User: The target is a bacterial cytidyltransferase-like domain-containing protein: MAKALVFGTFDVLHEGHKFFLTKAKELADELIAVVALDEYVEMIKKKKPVEDQYQRMENVRKTGIANEVVLSDKEIGTYIIVKEKNPDVIAFGYDQSELAEDFINWIKDNNLNIKTAVIDPFHPEQYKSSLLSK

The starting nanobody is: QVQLQESGGGLVEAGGSLRLSCLGSGLTSALDVVGWFRQAPGKEREFVASIIVHKSVENYADSVKGRFTISRDNAKNTVYLQMSSLKPEDTAVYYCAGLLNIFSAVWGQGTQVTVSS

Co-folded model of the target and the binder:
């Protein structure tokens, strides 16, 4: 069974998020969605998310698109959840280029064989996920 | 690769001061943000302060504003948390964390701060 994995904050879930999840699901038989931790969002963005991490997870689960929804790593270590889930492909939004670059370097440094993909943006103009996650 | 080590914890009287250090080793230039969290017994871990490494932009939890100051010494690869006007409520294990990105962090092992009344 081929597995795809995506990262996202998924704060105040909207049609752009659903499009992203749907397109990522098309890459594999199963989709795992990894949801950002409240504390890491706060640390970088100086604000708590509008919805806490458990509400954000529940909103993603309710779409019925992802087969599994998990929180990002809170343990010491880099991308432990990726090693644990062992996906065949990781999909990034077009607005996640820095994350994608960091992950590609991590794959190389750890001699892992995980494919990467970039998903095109959702078009109607008013619901781009990058406007909410920045 | 990147490792963080806290130091400077200890026992201090209420109203006193303490400086925590977070020493980085390895490829520390990969960290976007370094910050401090704390966890008191029976409570969830909470954010204390952070600094965006290359912009020197500081952020503080409301509970510590005006009392705590975060700073960085690039030459020593060290982030400091200067704590002043300490209260018993500040008693916790303090953790240094560095974010590679919003989904990837490295953590120190923690240092105990105990504020006696």
């Amino acid at each position: 069974m081929a597995k795809a994995l995506v990262f996202g904050t998924f704060d105040v879930l909207h049609e752009g998020h659903k499009f992203f999840l749907t397109k990522a699901k098309e890459l594999a038989d199963e989709l795992i969605a990894v949801v950002a931790l409240d504390e890491y969002v706060e640390m970088i963005k100086k604000k708590k998310p509008v919805e806490d991490q458990y509400q954000r997870m529940e909103n993603v689960r309710k779409t019925g698109i992802a087969n599994e929804v998990v929180l990002s790593d809170k343990e010491i270590g880099t991308y432990i959840i990726v090693k644990e889930k062992n996906p065949d492909v990781i999909a990034f939004g077009y607005d996640q280029s820095e994350l994608a670059e960091d992950f590609i370097n991590w794959i190389k440094d750890n001699n892992l064989n995980i494919k990467t993909a970039v998903i095109d943006p959702f078009h109607p103009e008013q619901y781009k996920s990058s406007l909410l996650s920045k | 690769q990147v490792q963080l080590q806290e130091s400077g914890g200890g026992l201090v009287e209420a109203g006193g001061s303490l400086r925590l250090s977070c020493l980085g080793s390895g490829l520390t230039s990969a960290l976007d943000v370094v910050g401090w969290f704390r966890q008191a017994p029976g409570k969830e871990r909470e954010f204390v302060a952070s600094i965006i490494v290359h912009k020197s932009v500081e952020n503080y939890a409301d509970s510590v504003k005006g009392r705590f100051t975060i700073s960085r010494d690039n030459a020593k690869n060290t982030v400091y948390l200067q704590m002043s006007s300490l209260k018993p409520e500040d008693t916790a294990v303090y953790y240094c964390a560095g974010l590679l990105n919003i989904f990837s962090a490295v953590w120190g092992q923690g240092t105990q701060v105990t504020v006696s009344s």

Where do they meet?

Advisor: The site includes the target's helical Glu39 to Lys45, strand residues Phe7, Gly8, Val34 and Val35, and the loop from Glu75 to Tyr79. The nanobody's framework and CDRs surround the helix, with CDR3 reaching the strands and loop. Numbering is sequential along each chain, not an antibody scheme. All structures and binding outcomes here are computed predictions, and none comes from an assay.

User: The first round pairs N59Y in CDR2 with A105Y in CDR3. What happens?

Advisor: The pair is predicted to impair binding greatly. Asn59 lies against target Lys46 and Ala105 against target Tyr40, but the variant has no reliable placement. Either ring may be too bulky.

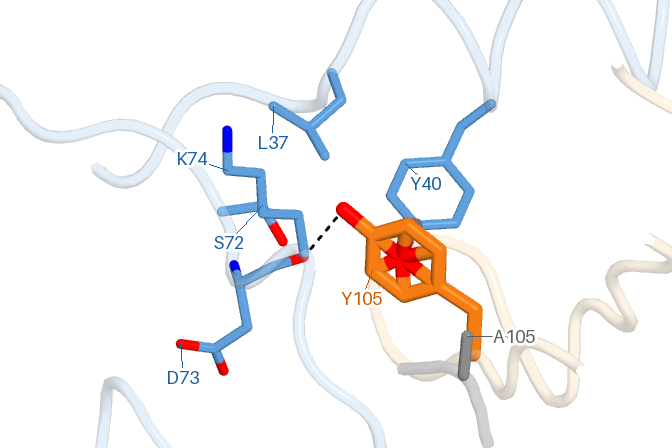
A105Y near target Leu37 and Tyr40, with the old side chain gray, the new one orange and target residues blue. Throughout, dashed lines are the polar contacts of just the one model drawn; the text goes by what most predictions agree on, which may be fewer bonds.

User: What about I102P and A105I, both in CDR3?

Advisor: Predicted binding improves greatly, making this the best design so far. The pose shifts: Ile102 touched target Tyr40, Val41 and Ile44, whereas Pro102 meets Phe7, Tyr79 and Leu99. Ile105 keeps alanine's contact with target Tyr40 and adds Leu37 and Glu39. A stiffer loop and fuller hydrophobic contact may both contribute.

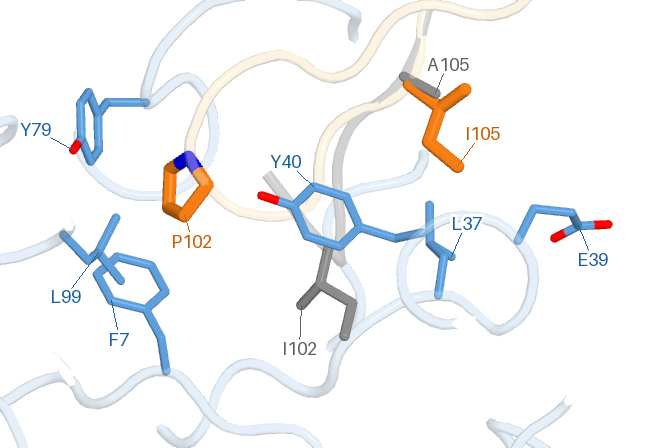
I102P and A105I among target Phe7, Leu37, Tyr40 and Tyr79, with the old binder laid onto the new pose.

User: With those carried forward, how do I52T in CDR2 and S104L in CDR3 fare?

Advisor: They are predicted to impair binding severely, leaving no dependable pose. Ile52 rests on target Ile44, and Ser104 hydrogen-bonds to the backbone of target Gly77. Threonine offers less hydrophobic surface and leucine lacks the hydroxyl, so either could be responsible.

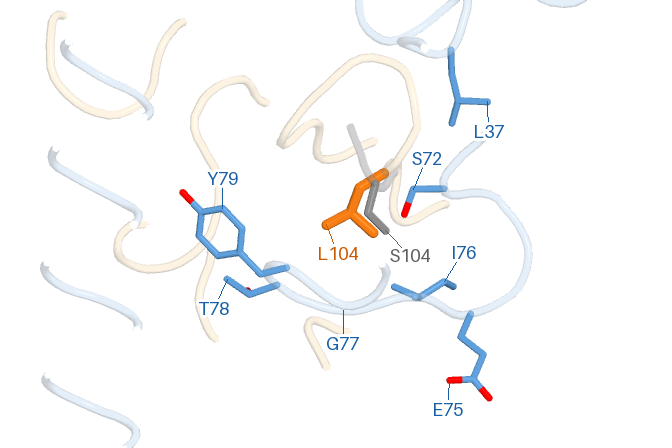
S104L near target Ile76 and Gly77, with the variant laid onto the earlier pose.

User: And K55E in CDR2 with A97E in CDR3?

Advisor: Predicted binding is greatly impaired, and the pose becomes uncertain. Lys55 forms a salt bridge with target Glu98, which a glutamate would probably repel. The other edit puts a charge where Ala97 touches the target's nonpolar Met43.

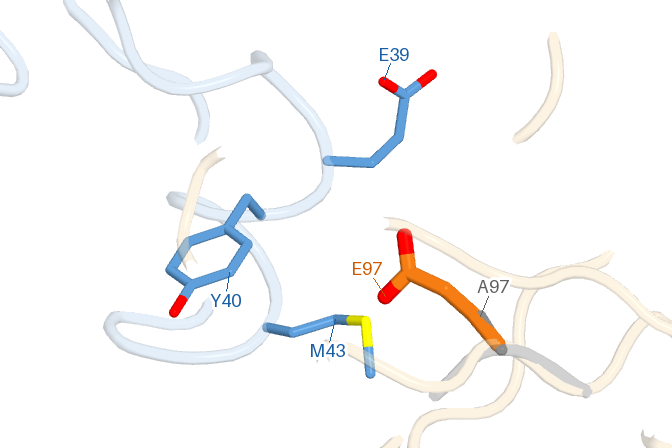
A97E near target Glu39, Tyr40 and Met43, with the variant laid onto the earlier pose.

User: What do L100F and P102D do in CDR3?

Advisor: They are predicted to impair binding sharply. Position 100 trades target Gly77 for Thr78. Asp102 keeps target Phe7 and Tyr79, loses Leu99, and gains Ile81 plus hydrogen bonds to Ser72, Tyr79 and Ile80. These may not repay burying a charge, and binder Asn101 also loses its hydrogen bonds to target Tyr40 and Tyr79.

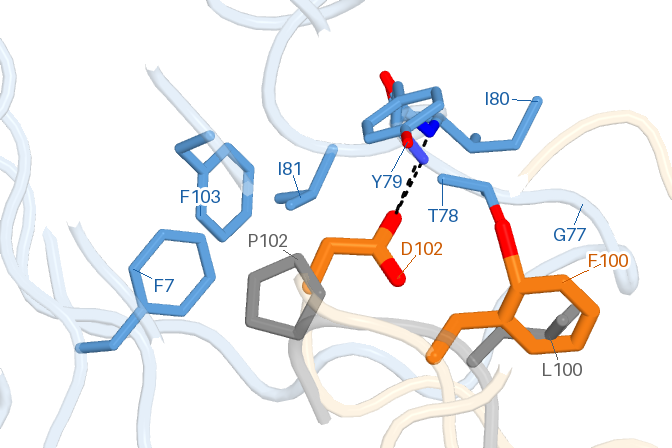
P102D and L100F near target Phe7, Gly77, Thr78, Tyr79 and Ile80.

User: How about V53W in CDR2?

Advisor: Predicted binding is essentially unchanged, so the best design so far stands. Neither valine nor tryptophan keeps steady contact with the target, which probably explains the tolerance.

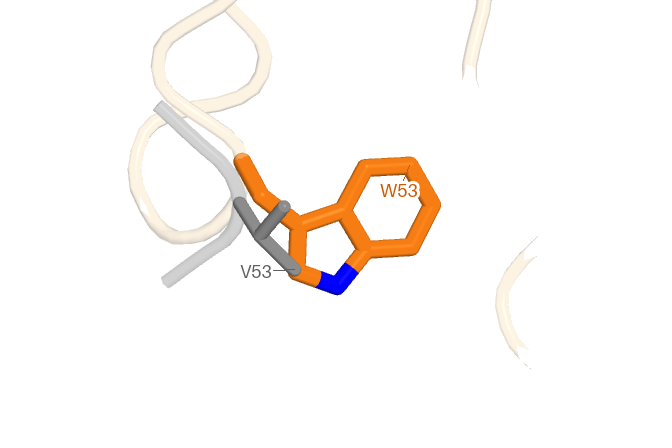
V53W, with no target residue close enough to draw.

User: Next is S50E in CDR2 with A97W in CDR3.

Advisor: Together they are predicted to impair binding greatly, with no trustworthy pose. Ser50 and Ala97 both touch target Met43, and the serine hydrogen-bonds to its backbone. Larger side chains probably crowd the methionine.

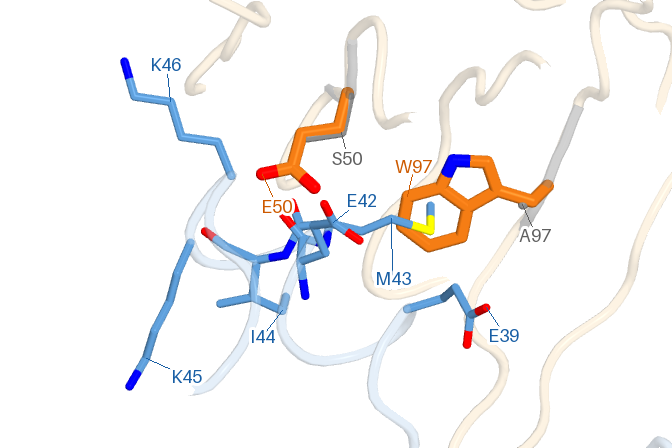
S50E and A97W around target Glu42, Met43 and Ile44, with the variant laid onto the earlier pose.

User: What does V33A do in CDR1?

Advisor: It is predicted to impair binding heavily. Val33 sits against target Ile44, while alanine only grazes that residue and Met43. Binder Asn101 and Ile105 also lose contact with target Tyr40, suggesting that the valine helps seat CDR3.

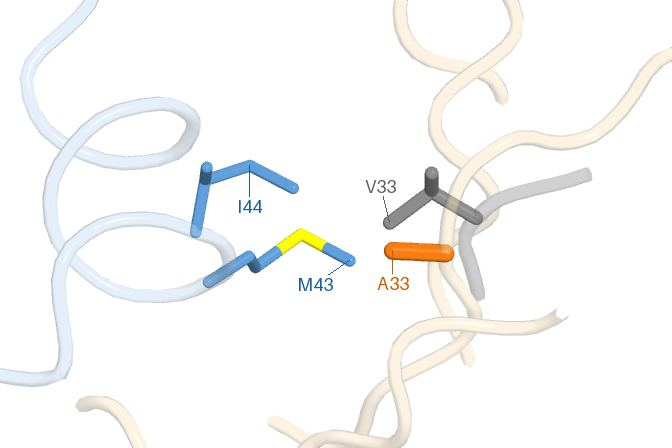
V33A beside target Met43 and Ile44.

User: And N101P with F103L in CDR3?

Advisor: Predicted binding stays about level, and neither edit is kept. Pro101 retains the backbone hydrogen bond with target Tyr79 but gives up asparagine's bonds to Tyr40 and Asp102. Leu103 keeps target Phe7, Val34, Ala36 and Tyr40, losing Gly8 and Val35. The lost contacts may be dispensable, or offset by new ones such as binder Pro102 with target Ile81.

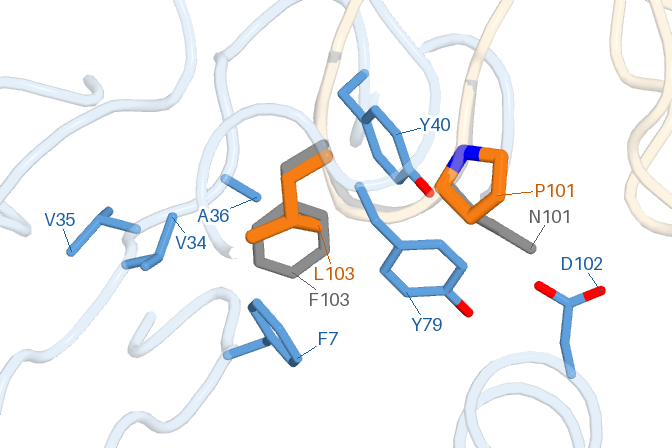
F103L and N101P near target Phe7, Val34, Ala36, Tyr40 and Tyr79.

User: What happens with V33W in CDR1?

Advisor: Predicted binding is severely impaired. Valine's contact with target Ile44 gives way to a complex that cannot be placed reliably. Since alanine also fares poorly, this space seems to need a side chain near valine's size.

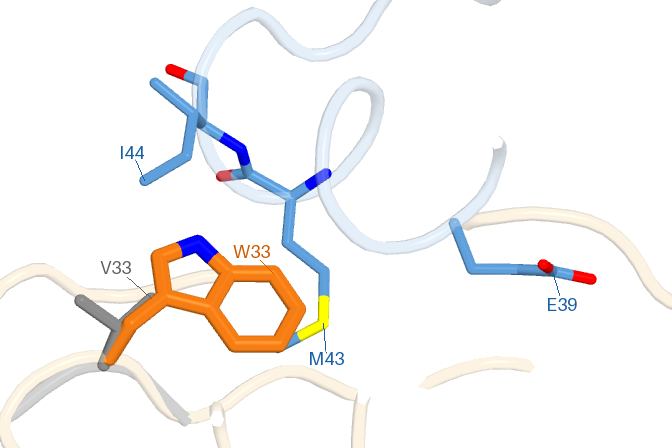
V33W near target Glu39, Met43 and Ile44, with the variant laid onto the earlier pose.

User: And G98A in CDR3?

Advisor: This edit is predicted to impair binding greatly. Gly98 only brushes target Met43, and alanine makes no lasting contact, so direct contacts explain little. Binder Asn101 loses target Tyr40 and Leu99, hinting that the methyl group disturbs the loop's shape.

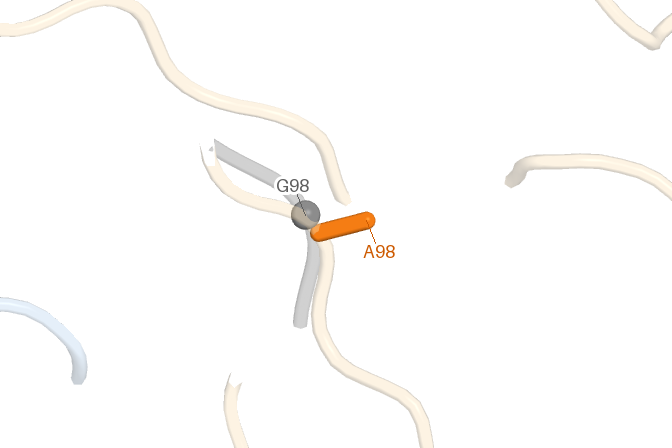
G98A, with no target residue near enough to show.

User: How does the nanobody's L99V, in CDR3, fare?

Advisor: It is predicted to improve binding and gives the new best design so far. Valine keeps leucine's contacts with target Tyr40 and Met43 but drops Ile44, and binder Asn101 loses its hydrogen bond to target Tyr40. The contacts don't explain the gain, though a shorter side chain might fit with less strain.

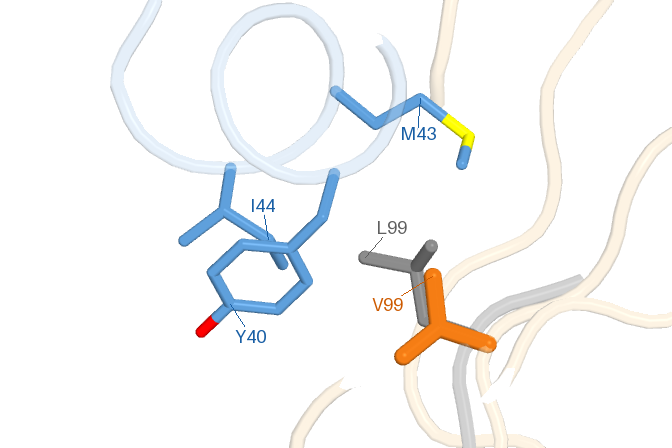
L99V beside target Tyr40, Met43 and Ile44.

User: On that design, what about V33A in CDR1 with V57T in CDR2?

Advisor: The pair is predicted to impair binding sharply. Position 57 has no steady target contact either way, while Ala33 again scarcely reaches target Met43 and Ile44. CDR3 rearranges too, losing contacts with target Tyr79. Given its earlier result alone, V33A is the likelier cause.

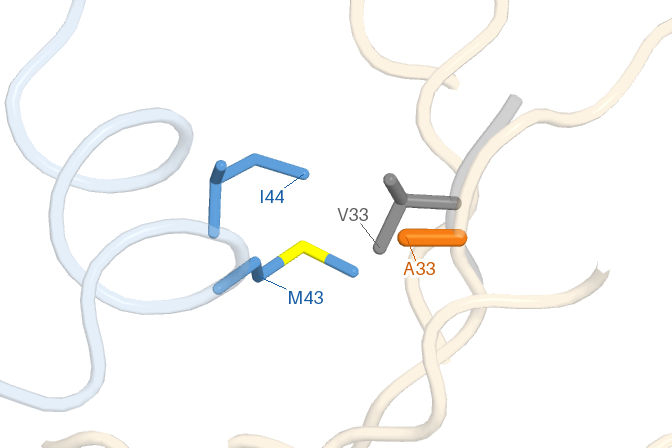
V33A next to target Met43 and Ile44.

User: What do S50A in CDR2 and F103Y in CDR3 do?

Advisor: Predicted binding improves, and both join the best design so far. Ala50 still touches target Met43, without serine's hydrogen bond. Tyr103 keeps phenylalanine's contacts with target Phe7, Gly8, Val34, Val35, Ala36 and Tyr40 and adds a hydrogen bond to the Gly8 backbone. Binder Asn59 gains one to the backbone of target Ile44. The hydroxyl plausibly helps, but neither edit is tested alone.

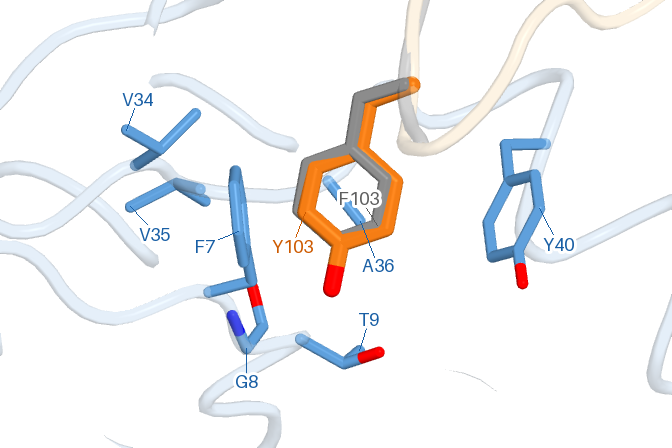
F103Y among target Phe7, Gly8, Val34, Val35, Ala36 and Tyr40.

User: And L100I with S104T in CDR3?

Advisor: They are predicted to impair binding. Ile100 adds target Thr78 to leucine's contact with Gly77. Thr104 exchanges serine's hydrogen bond to target Gly77 for bonds to Ser72 and contact with Ile76. Despite the extra contacts, branching next to the backbone may suit this loop less well.

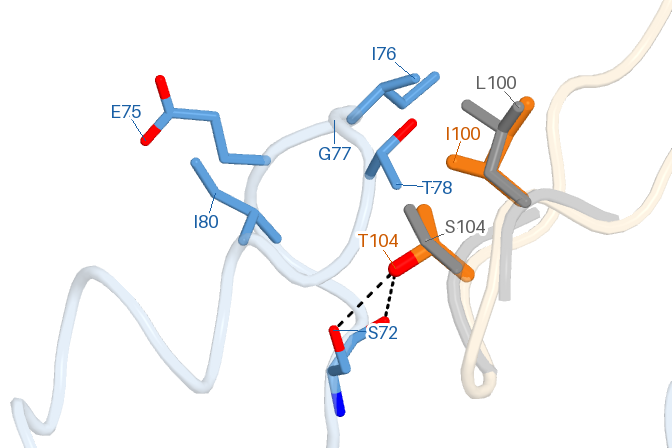
S104T and L100I near target Ser72, Ile76, Gly77 and Thr78.

User: What about Y103P with S104T, also in CDR3?

Advisor: Predicted binding is greatly impaired, and no credible pose emerges. Ser104's bond to target Gly77 is again at stake, and proline removes the ring and hydroxyl that engage the target's strands. That probably explains the larger setback, though the edits are not separated.

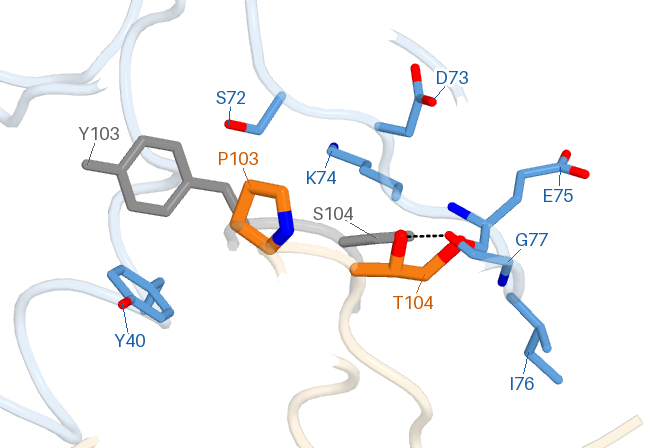
Y103P and S104T near target Tyr40, Ser72 and Gly77, with the variant laid onto the earlier pose.

User: Which design is best overall?

Advisor: The one carrying S50A, L99V, I102P, F103Y and A105I. It is predicted to bind far better than the start, with a confidently modelled interface.

Its sequence is: QVQLQESGGGLVEAGGSLRLSCLGSGLTSALDVVGWFRQAPGKEREFVAAIIVHKSVENYADSVKGRFTISRDNAKNTVYLQMSSLKPEDTAVYYCAGVLNPYSIVWGQGTQVTVSS

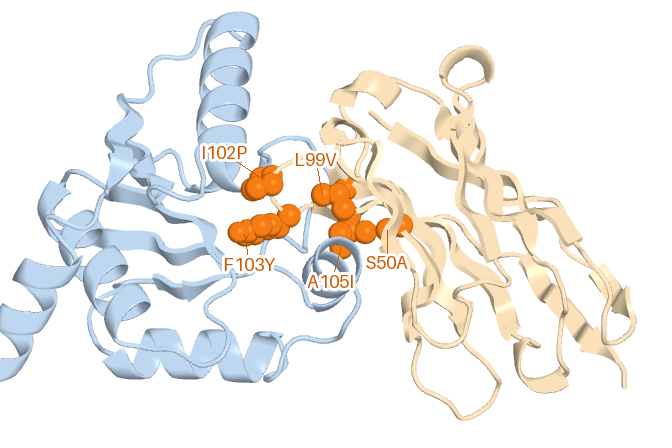
The final complex, with the target pale blue, the binder pale orange and side chains that differ from the start as orange spheres.

User: So what does this target want from a binder?

Advisor: The predictions favor closely fitted nonpolar side chains around the target's Tyr40, Met43 and Ile44. On the binder, that means valine at 33 and 99, small residues at 50 and 97, and isoleucine at 52 and 105, backed by framework Phe37 and Phe47.

In CDR3 they favor glycine at 98, proline at 102 against target Phe7 and Tyr79, and a large hydrophobic residue at 103, with tyrosine also bonding to target Gly8. Binder Asn101 and Ser104 hold the backbone of target Tyr79 and Gly77. At the edges, binder Glu44, Arg45 and Lys55 pair with target Lys48, Glu39 and Glu98.

They argue against resizing binder Val33 or replacing Gly98. With less certainty, because those edits come in pairs, they also disfavor bulk or charge beside target Met43, an acid at binder 55 or 102, proline at 103 and larger residues at 104. Extra contacts alone do not ensure better predicted binding.